# Designing a minibinder against MOB kinase activator-like 3

The target is MOB kinase activator-like 3, isoform X2.

Target sequence: MIGLLFMVYEIFSDNIKLFVDFFNRINLIYGTVSEYCDSASCPAMSGGARFEYLWADGEKYKKPTALPAPQYVALLMDWIEAQINNETVFPVSTDVPFPKTFVPLCRKILTRLFRVFVHVYIHHFDRIVAIGAEAHVNTCYKHFYYFVTEFDLINPKELEPLAEMTAKVCKDSVSPTQSTAPSSNQSR

Starting binder, 64 residues: SPTFSDWLNTLSIGEAEFLLVVLNSMLRKAKASDAPDDDPEKQQTIKELKNMIKMTKDKIKEMQ

All structures and binding outcomes below were computed, not measured, and would need experiments to confirm them.

## 1. E15K

Glu15 sits near the start of the binder's second helix. In the starting design it packed against the target's Phe12, Pro97 and Phe98, and its side chain hydrogen-bonded to the backbone of Phe98. The mutation put a lysine there. E15K was predicted to bind worse than the parent, which stayed unchanged. The model could not place Lys15 reliably. A likely reason is the switch from a negative to a positive charge, which removed the carboxylate that had bonded to the loop.

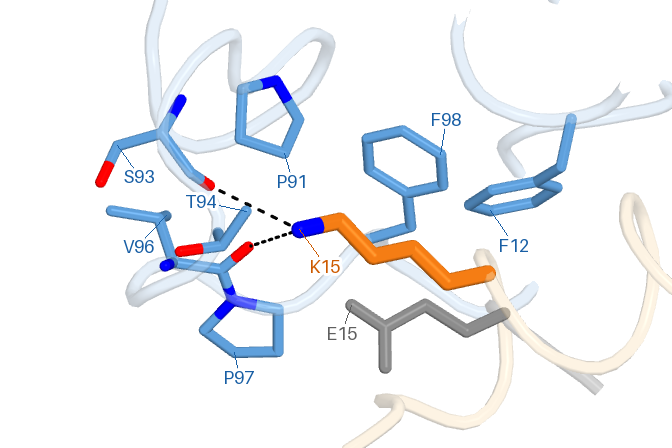
Close-up of E15K, with the old side chain in gray, the new one in orange and the target's residues, including Phe12, Pro97 and Phe98, in blue. These views use one predicted model apiece and draw its polar contacts as dashes; the text counts only contacts that most of the models share.

## 2. E15D + L19V + L23F + E41I

This trial changed four positions. Besides Glu15, with the contacts just described, Leu19 packed on the target's Phe12 and Leu23 on its Val8, both from helix 2. Glu41, in helix 3, only grazed Met1. The combination underperformed the parent in silico and was dropped. None of the four new side chains had a dependable position. Aspartate keeps glutamate's charge but is shorter, so it may have reached the loop less well; the trial cannot separate that from the other three changes.

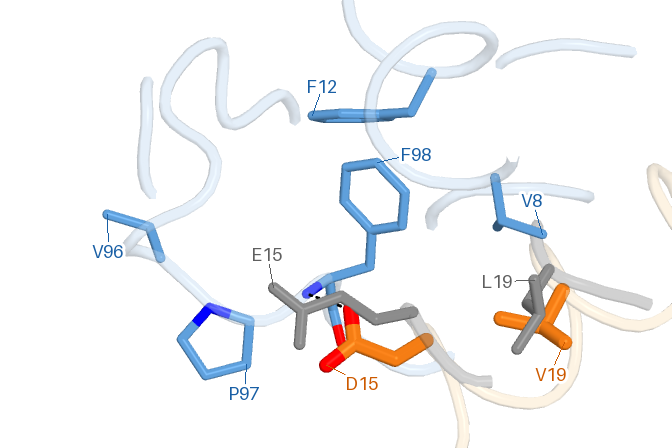
Close-up of E15D and L19V, with the target's Val8, Phe12, Val96, Pro97 and Phe98.

## 3. E41D

Here Glu41 was changed alone, to aspartate. In the parent it made only marginal contact with the target's Met1. The prediction was essentially level with the parent, and the mutation was not carried forward. Asp41 held no lasting contact with the target. The charge was unchanged and there was little contact to lose, which probably explains the flat result.

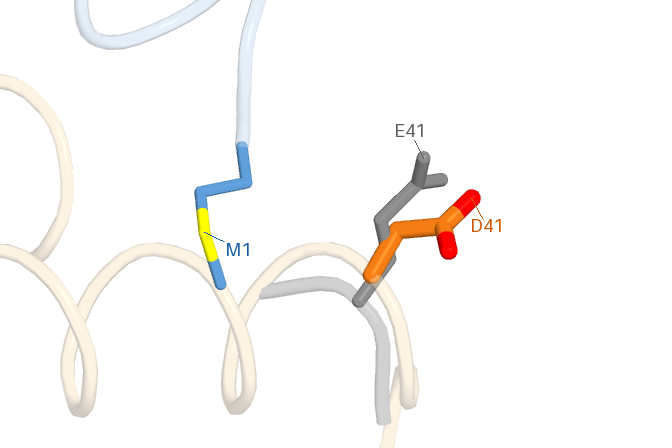
Close-up of E41D beside the target's Met1.

## 4. E15Y + K29H + E48L

Glu15 again bridged to Phe12, Pro97 and Phe98. Lys29, further along helix 2, packed against the target's Glu150 and formed a salt bridge with it, while Glu48 in helix 3 packed on Leu4. The triple mutant was predicted to destabilize the complex relative to the parent, which was kept. The model was unsure of all three new side chains. Tyr15 brought a bulky ring in place of a slim, charged chain, which may have fitted poorly, but the three effects cannot be told apart.

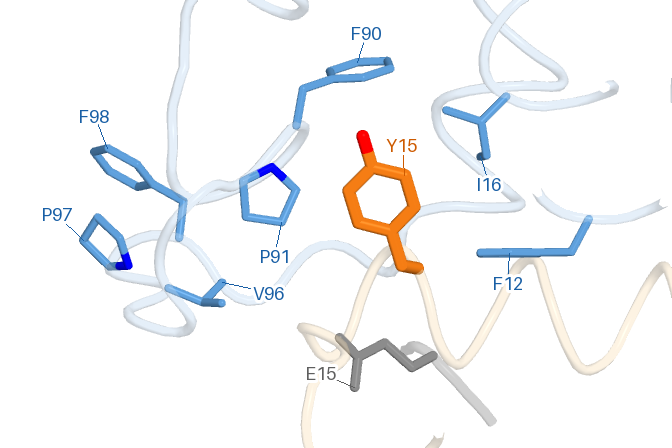
Close-up of E15Y, with target residues including Phe12, Val96, Pro97 and Phe98.

## 5. E15P + K29E + Q44R

Glu15 and Lys29 still had their original roles, at the Phe98 loop and at Glu150. Gln44, in helix 3, had no steady contact with the target. Together the mutations were predicted to bind worse, and the parent stood. No new side chain was placed with confidence. Glu29 would set a negative charge near the target's negative Glu150, a plausible source of repulsion, though the share owed to each mutation is unknown.

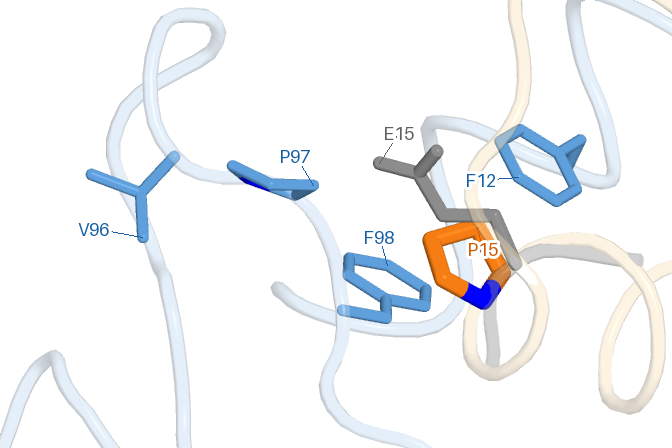
Close-up of E15P laid onto the earlier design's pose, with the target's Phe12, Val96, Pro97 and Phe98.

## 6. F4M + E15Q + F18W

Phe4, in helix 1, packed on the target's Leu5. Glu15 was as before. Phe18, in helix 2, lay among Phe12, Asn15, Phe98, Phe102 and Val103. The triple mutant outperformed the parent in silico by a wide margin, and all three mutations were carried forward.

Met4 kept only slight contact with Leu5. Gln15 held the same packing, and its side chain now hydrogen-bonded to the backbone of Thr94 and Val96. Trp18 kept all of Phe18's contacts, added Ile16, and hydrogen-bonded to the backbone of Phe12. The larger aromatic surface and the uncharged amide probably helped, but the trial does not divide the gain among the three.

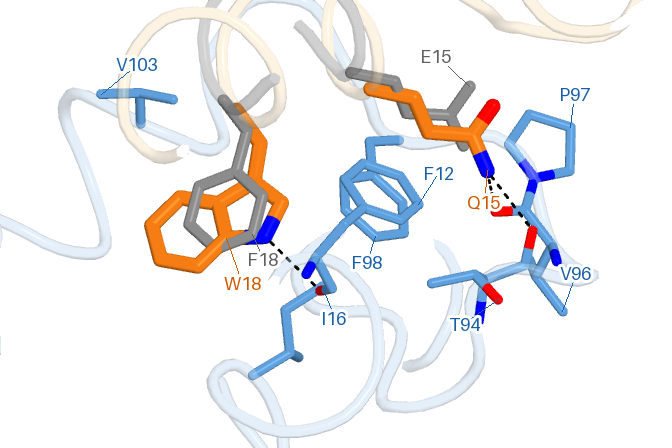
Close-up of F18W and E15Q, with target residues including Phe12, Thr94, Val96, Phe98 and Val103.

## 7. K29R

Lys29 packed on the target's Glu150 and paired with it in a salt bridge. Arginine is longer but has the same positive charge. In this parent the mutation was predicted to make no real difference, and it was not kept. Arg29 retained the salt bridge, so the main interaction was already in place with lysine.

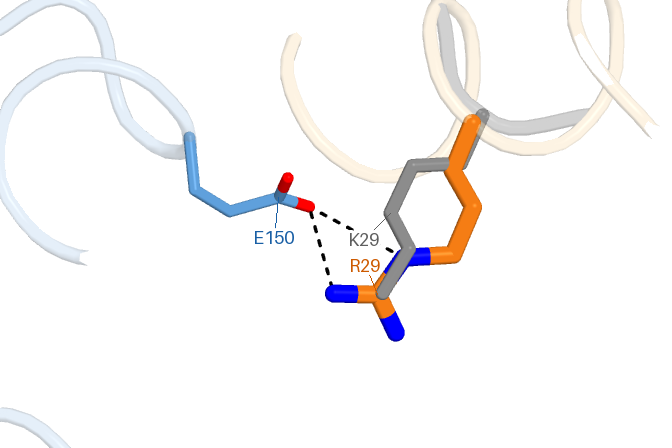
Close-up of K29R beside the target's Glu150.

## 8. L19Y

Leu19 packed on the target's Phe12 from the middle of helix 2. Replacing it with tyrosine was predicted to destabilize the complex severely, and the parent was retained. The model settled on no clear position for Tyr19. The likely trouble is size and polarity: tyrosine is larger than leucine and carries a hydroxyl into a greasy contact.

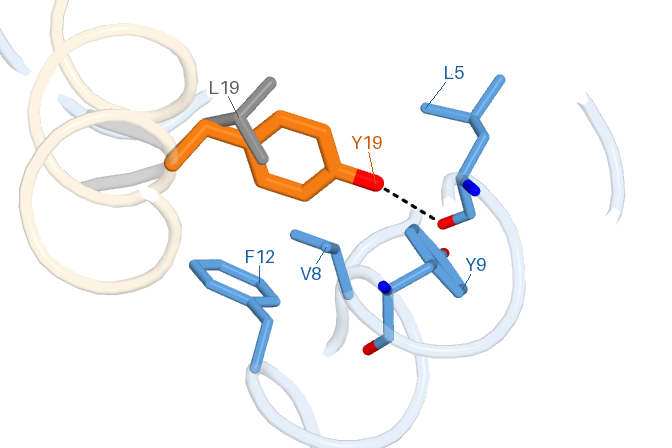
Close-up of L19Y, with the target's Leu5, Val8, Tyr9 and Phe12.

## 9. S25A

Ser25, in helix 2, packed on the target's Phe151, and its side chain hydrogen-bonded to the backbone of Glu150. Alanine removes the hydroxyl and with it that bond. Even so, S25A was predicted to bind better than the parent and was carried forward.

Ala25 still packed on Phe151. Elsewhere, Val22 lost its contact with Phe12, and Lys29 lost its salt bridge with Glu150. The contacts do not explain the improvement; on their own they would suggest the opposite.

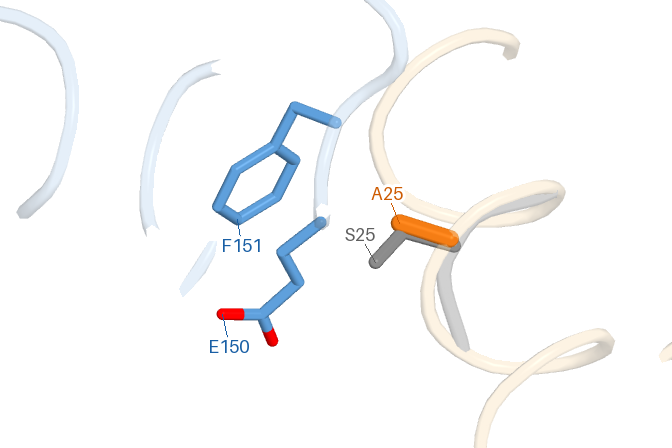
Close-up of S25A, with the target's Glu150 and Phe151.

## 10. E48M

Glu48, in helix 3, packed on the target's Met1 and Leu4. Methionine swaps its charge for a flexible, greasy chain. The prediction was about even with the parent, and Glu48 stayed. Met48 touched the same two residues, so losing the charge appears to have mattered little here.

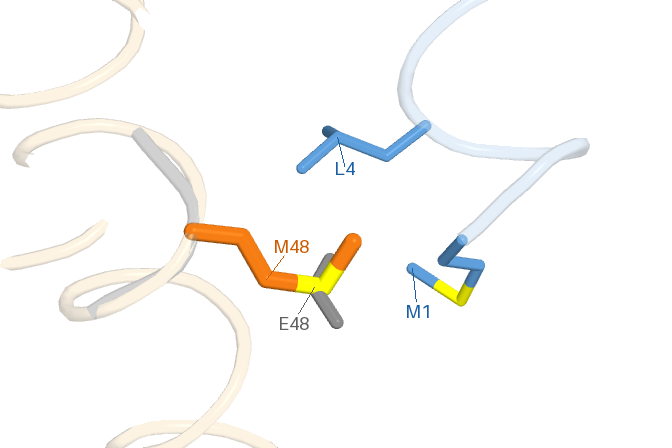
Close-up of E48M, with the target's Met1 and Leu4.

## 11. S12F + L49I + M52W

Ser12, in the loop before helix 2, packed on the target's Pro97 and hydrogen-bonded through its side chain to the backbone of Phe98. In helix 3, Leu49 packed on Leu4, and Met52 on Leu4 and Leu5. The triple mutant was predicted to bind far worse, and the parent was kept.

Phe12 of the binder still met Pro97 but lost the hydrogen bond. Ile49 scarcely reached Leu4, while Trp52 gained Val8. Gln15 also let go of Pro97. Phenylalanine has no polar side-chain group to replace serine's hydroxyl, which may account for part of the loss.

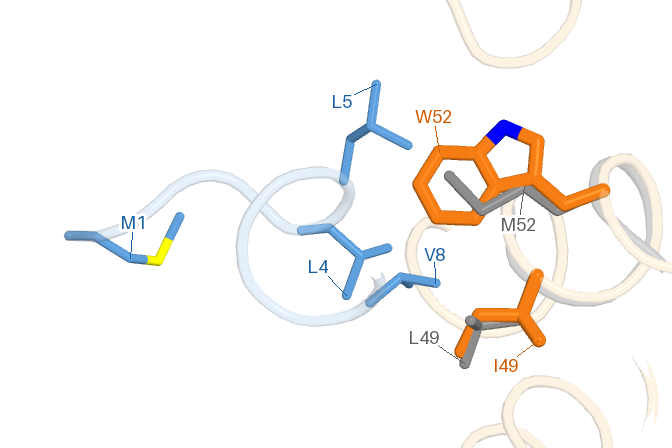
Close-up of M52W and L49I, with the target's Met1, Leu4, Leu5 and Val8.

## 12. M4F + G14W + E48I

Met4 lightly touched the target's Leu5, and this mutation restored the starting residue. Gly14, at the beginning of helix 2, brushed Phe98, Pro99, Lys100 and Val103. Glu48 packed on Met1 and Leu4. The combination heavily underperformed the parent in silico and was discarded. All three new side chains were uncertainly placed. Tryptophan is vastly larger than glycine and may have had no room so close to the target, though the trial does not isolate it.

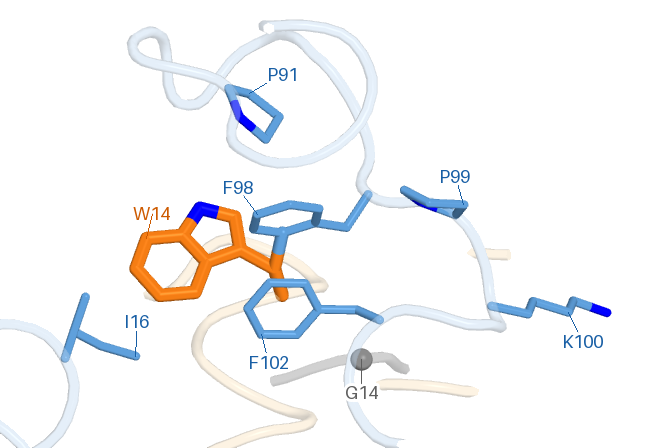
Close-up of G14W, with target residues including Phe98, Pro99, Lys100 and Phe102.

## 13. K29R

This mutation was tried again, now in a parent carrying Ala25, where Lys29 made only marginal contact with the target's Glu150. This time K29R was predicted to stabilize the complex, and Arg29 was carried forward. It formed a salt bridge with Glu150, and Val22 regained contact with Phe12. The recovered charge pairing probably explains the gain, and why the same swap did little when lysine already had that bridge.

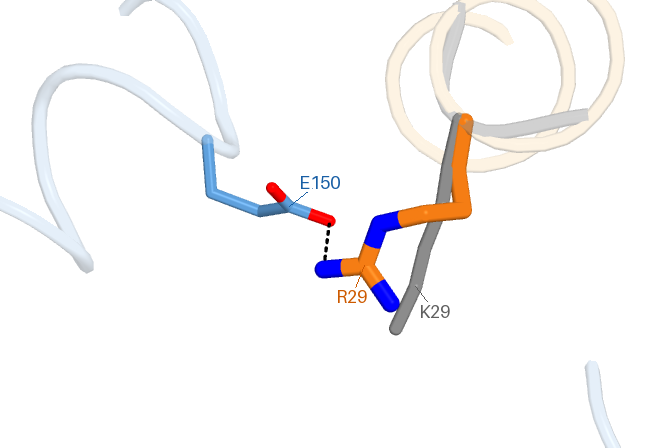
Close-up of K29R beside the target's Glu150.

## 14. D6E + L11M + M26L + M63L

Asp6 in helix 1 and Met63 in helix 3 had no steady contact with the target. Leu11, in the loop before helix 2, just touched Phe12, and Met26, in helix 2, packed on Met7, Val8 and Ile11. The four mutations together were predicted to bind better than the parent, and all were kept.

Met11 now packed properly on Phe12, while Leu26 held the same three residues as Met26. Glu6 and Leu63 still made no steady contact, and Val22 lost Phe12 again. The fuller greasy contact at Met11 may have contributed, but no single mutation can be credited.

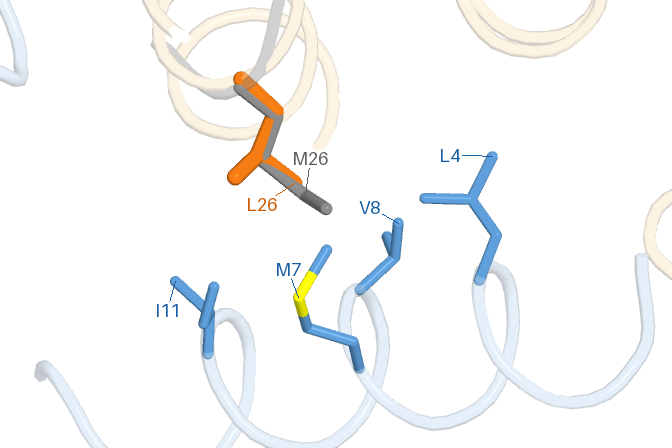
Close-up of M26L, with the target's Leu4, Met7, Val8 and Ile11.

## 15. E17R + L26F + R29H + L49K

Glu17, in helix 2, skimmed the target's Lys100 and Val103. Leu26 filled its place against Met7, Val8 and Ile11, Arg29 held its salt bridge with Glu150, and Leu49 packed on Leu4. The quadruple mutant was predicted to bind far worse, leaving the parent in place. None of the new side chains had a reliable position. Arg17 would bring positive charge close to the target's Lys100, one possible cause among four.

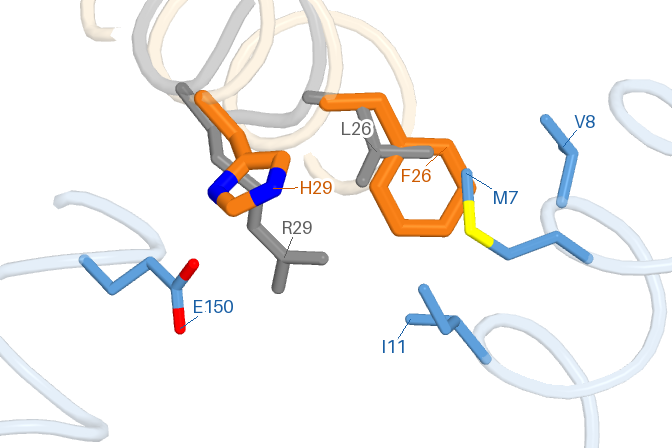
Close-up of L26F and R29H laid onto the earlier design's pose, with the target's Met7, Val8, Ile11 and Glu150.

## 16. W18F + L26M + R29K

Each of these mutations restored a starting residue. Trp18 packed on the target's Phe12, Asn15, Phe98, Phe102, Val103 and Leu153, and hydrogen-bonded to the backbone of Phe12. Leu26 and Arg29 were as in the previous trial. The triple mutant was predicted to destabilize the complex strongly and was not adopted.

Phe18 lost the hydrogen bond and Leu153, though it touched Ile16. Met26 lost Met7, and Lys29 only skirted Glu150. Val22 gained Phe12 while Met11 lost it. Phenylalanine lacks tryptophan's polar ring nitrogen, which fits the lost hydrogen bond, but the three changes share the result.

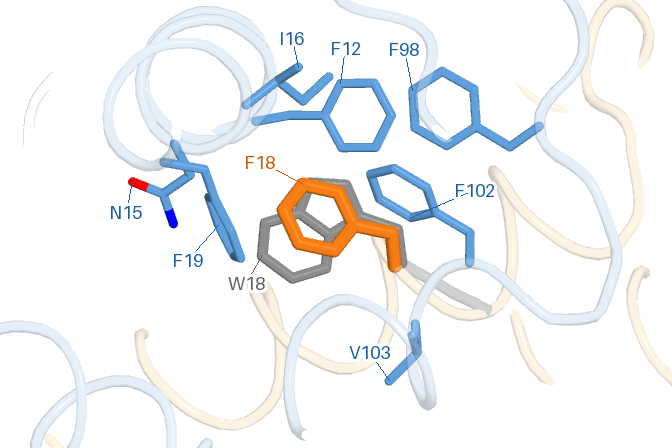
Close-up of W18F, with target residues including Phe12, Asn15, Phe98, Phe102 and Val103.

## The best design

The best design was the parent set in trial 14. It carried F4M, D6E, L11M, E15Q, F18W, S25A, M26L, K29R and M63L, and was predicted to bind far better than the starting design.

Final binder: SPTMSEWLNTMSIGQAEWLLVVLNALLRRAKASDAPDDDPEKQQTIKELKNMIKMTKDKIKELQ

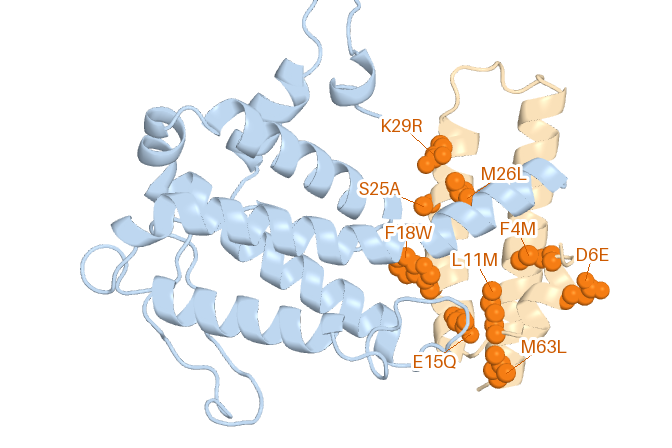
The whole final complex, target in pale blue and binder in pale orange, with the side chains that differ from the start as orange spheres.

## What this target wants from a binder

The predictions favor a binder whose second helix carries most of the interface. Position 18 appears to want a large aromatic, with tryptophan favored over phenylalanine against Phe12, Phe98 and Phe102, though both swaps came with other mutations. Position 15 favors glutamine, whose side chain can bond to the backbone of the 94–98 loop; lysine was worse alone, and aspartate, tyrosine and proline were worse in combinations.

Leucine suits position 19, against Phe12, and tyrosine there is best avoided. Position 26 calls for a greasy chain against Met7, Val8 and Ile11; leucine sits in the best design, but its own effect was never isolated. Alanine is favored at position 25, for reasons the contacts leave open. Position 29 needs a positive charge facing Glu150, with arginine the safer choice beside Ala25.

Helix 3 seems more forgiving at its edge: position 48 tolerated methionine, and position 41 aspartate. The combined trials also advise caution, without proof, about bulk at Gly14, losing the hydroxyl of Ser12, and adding positive charge near Lys100.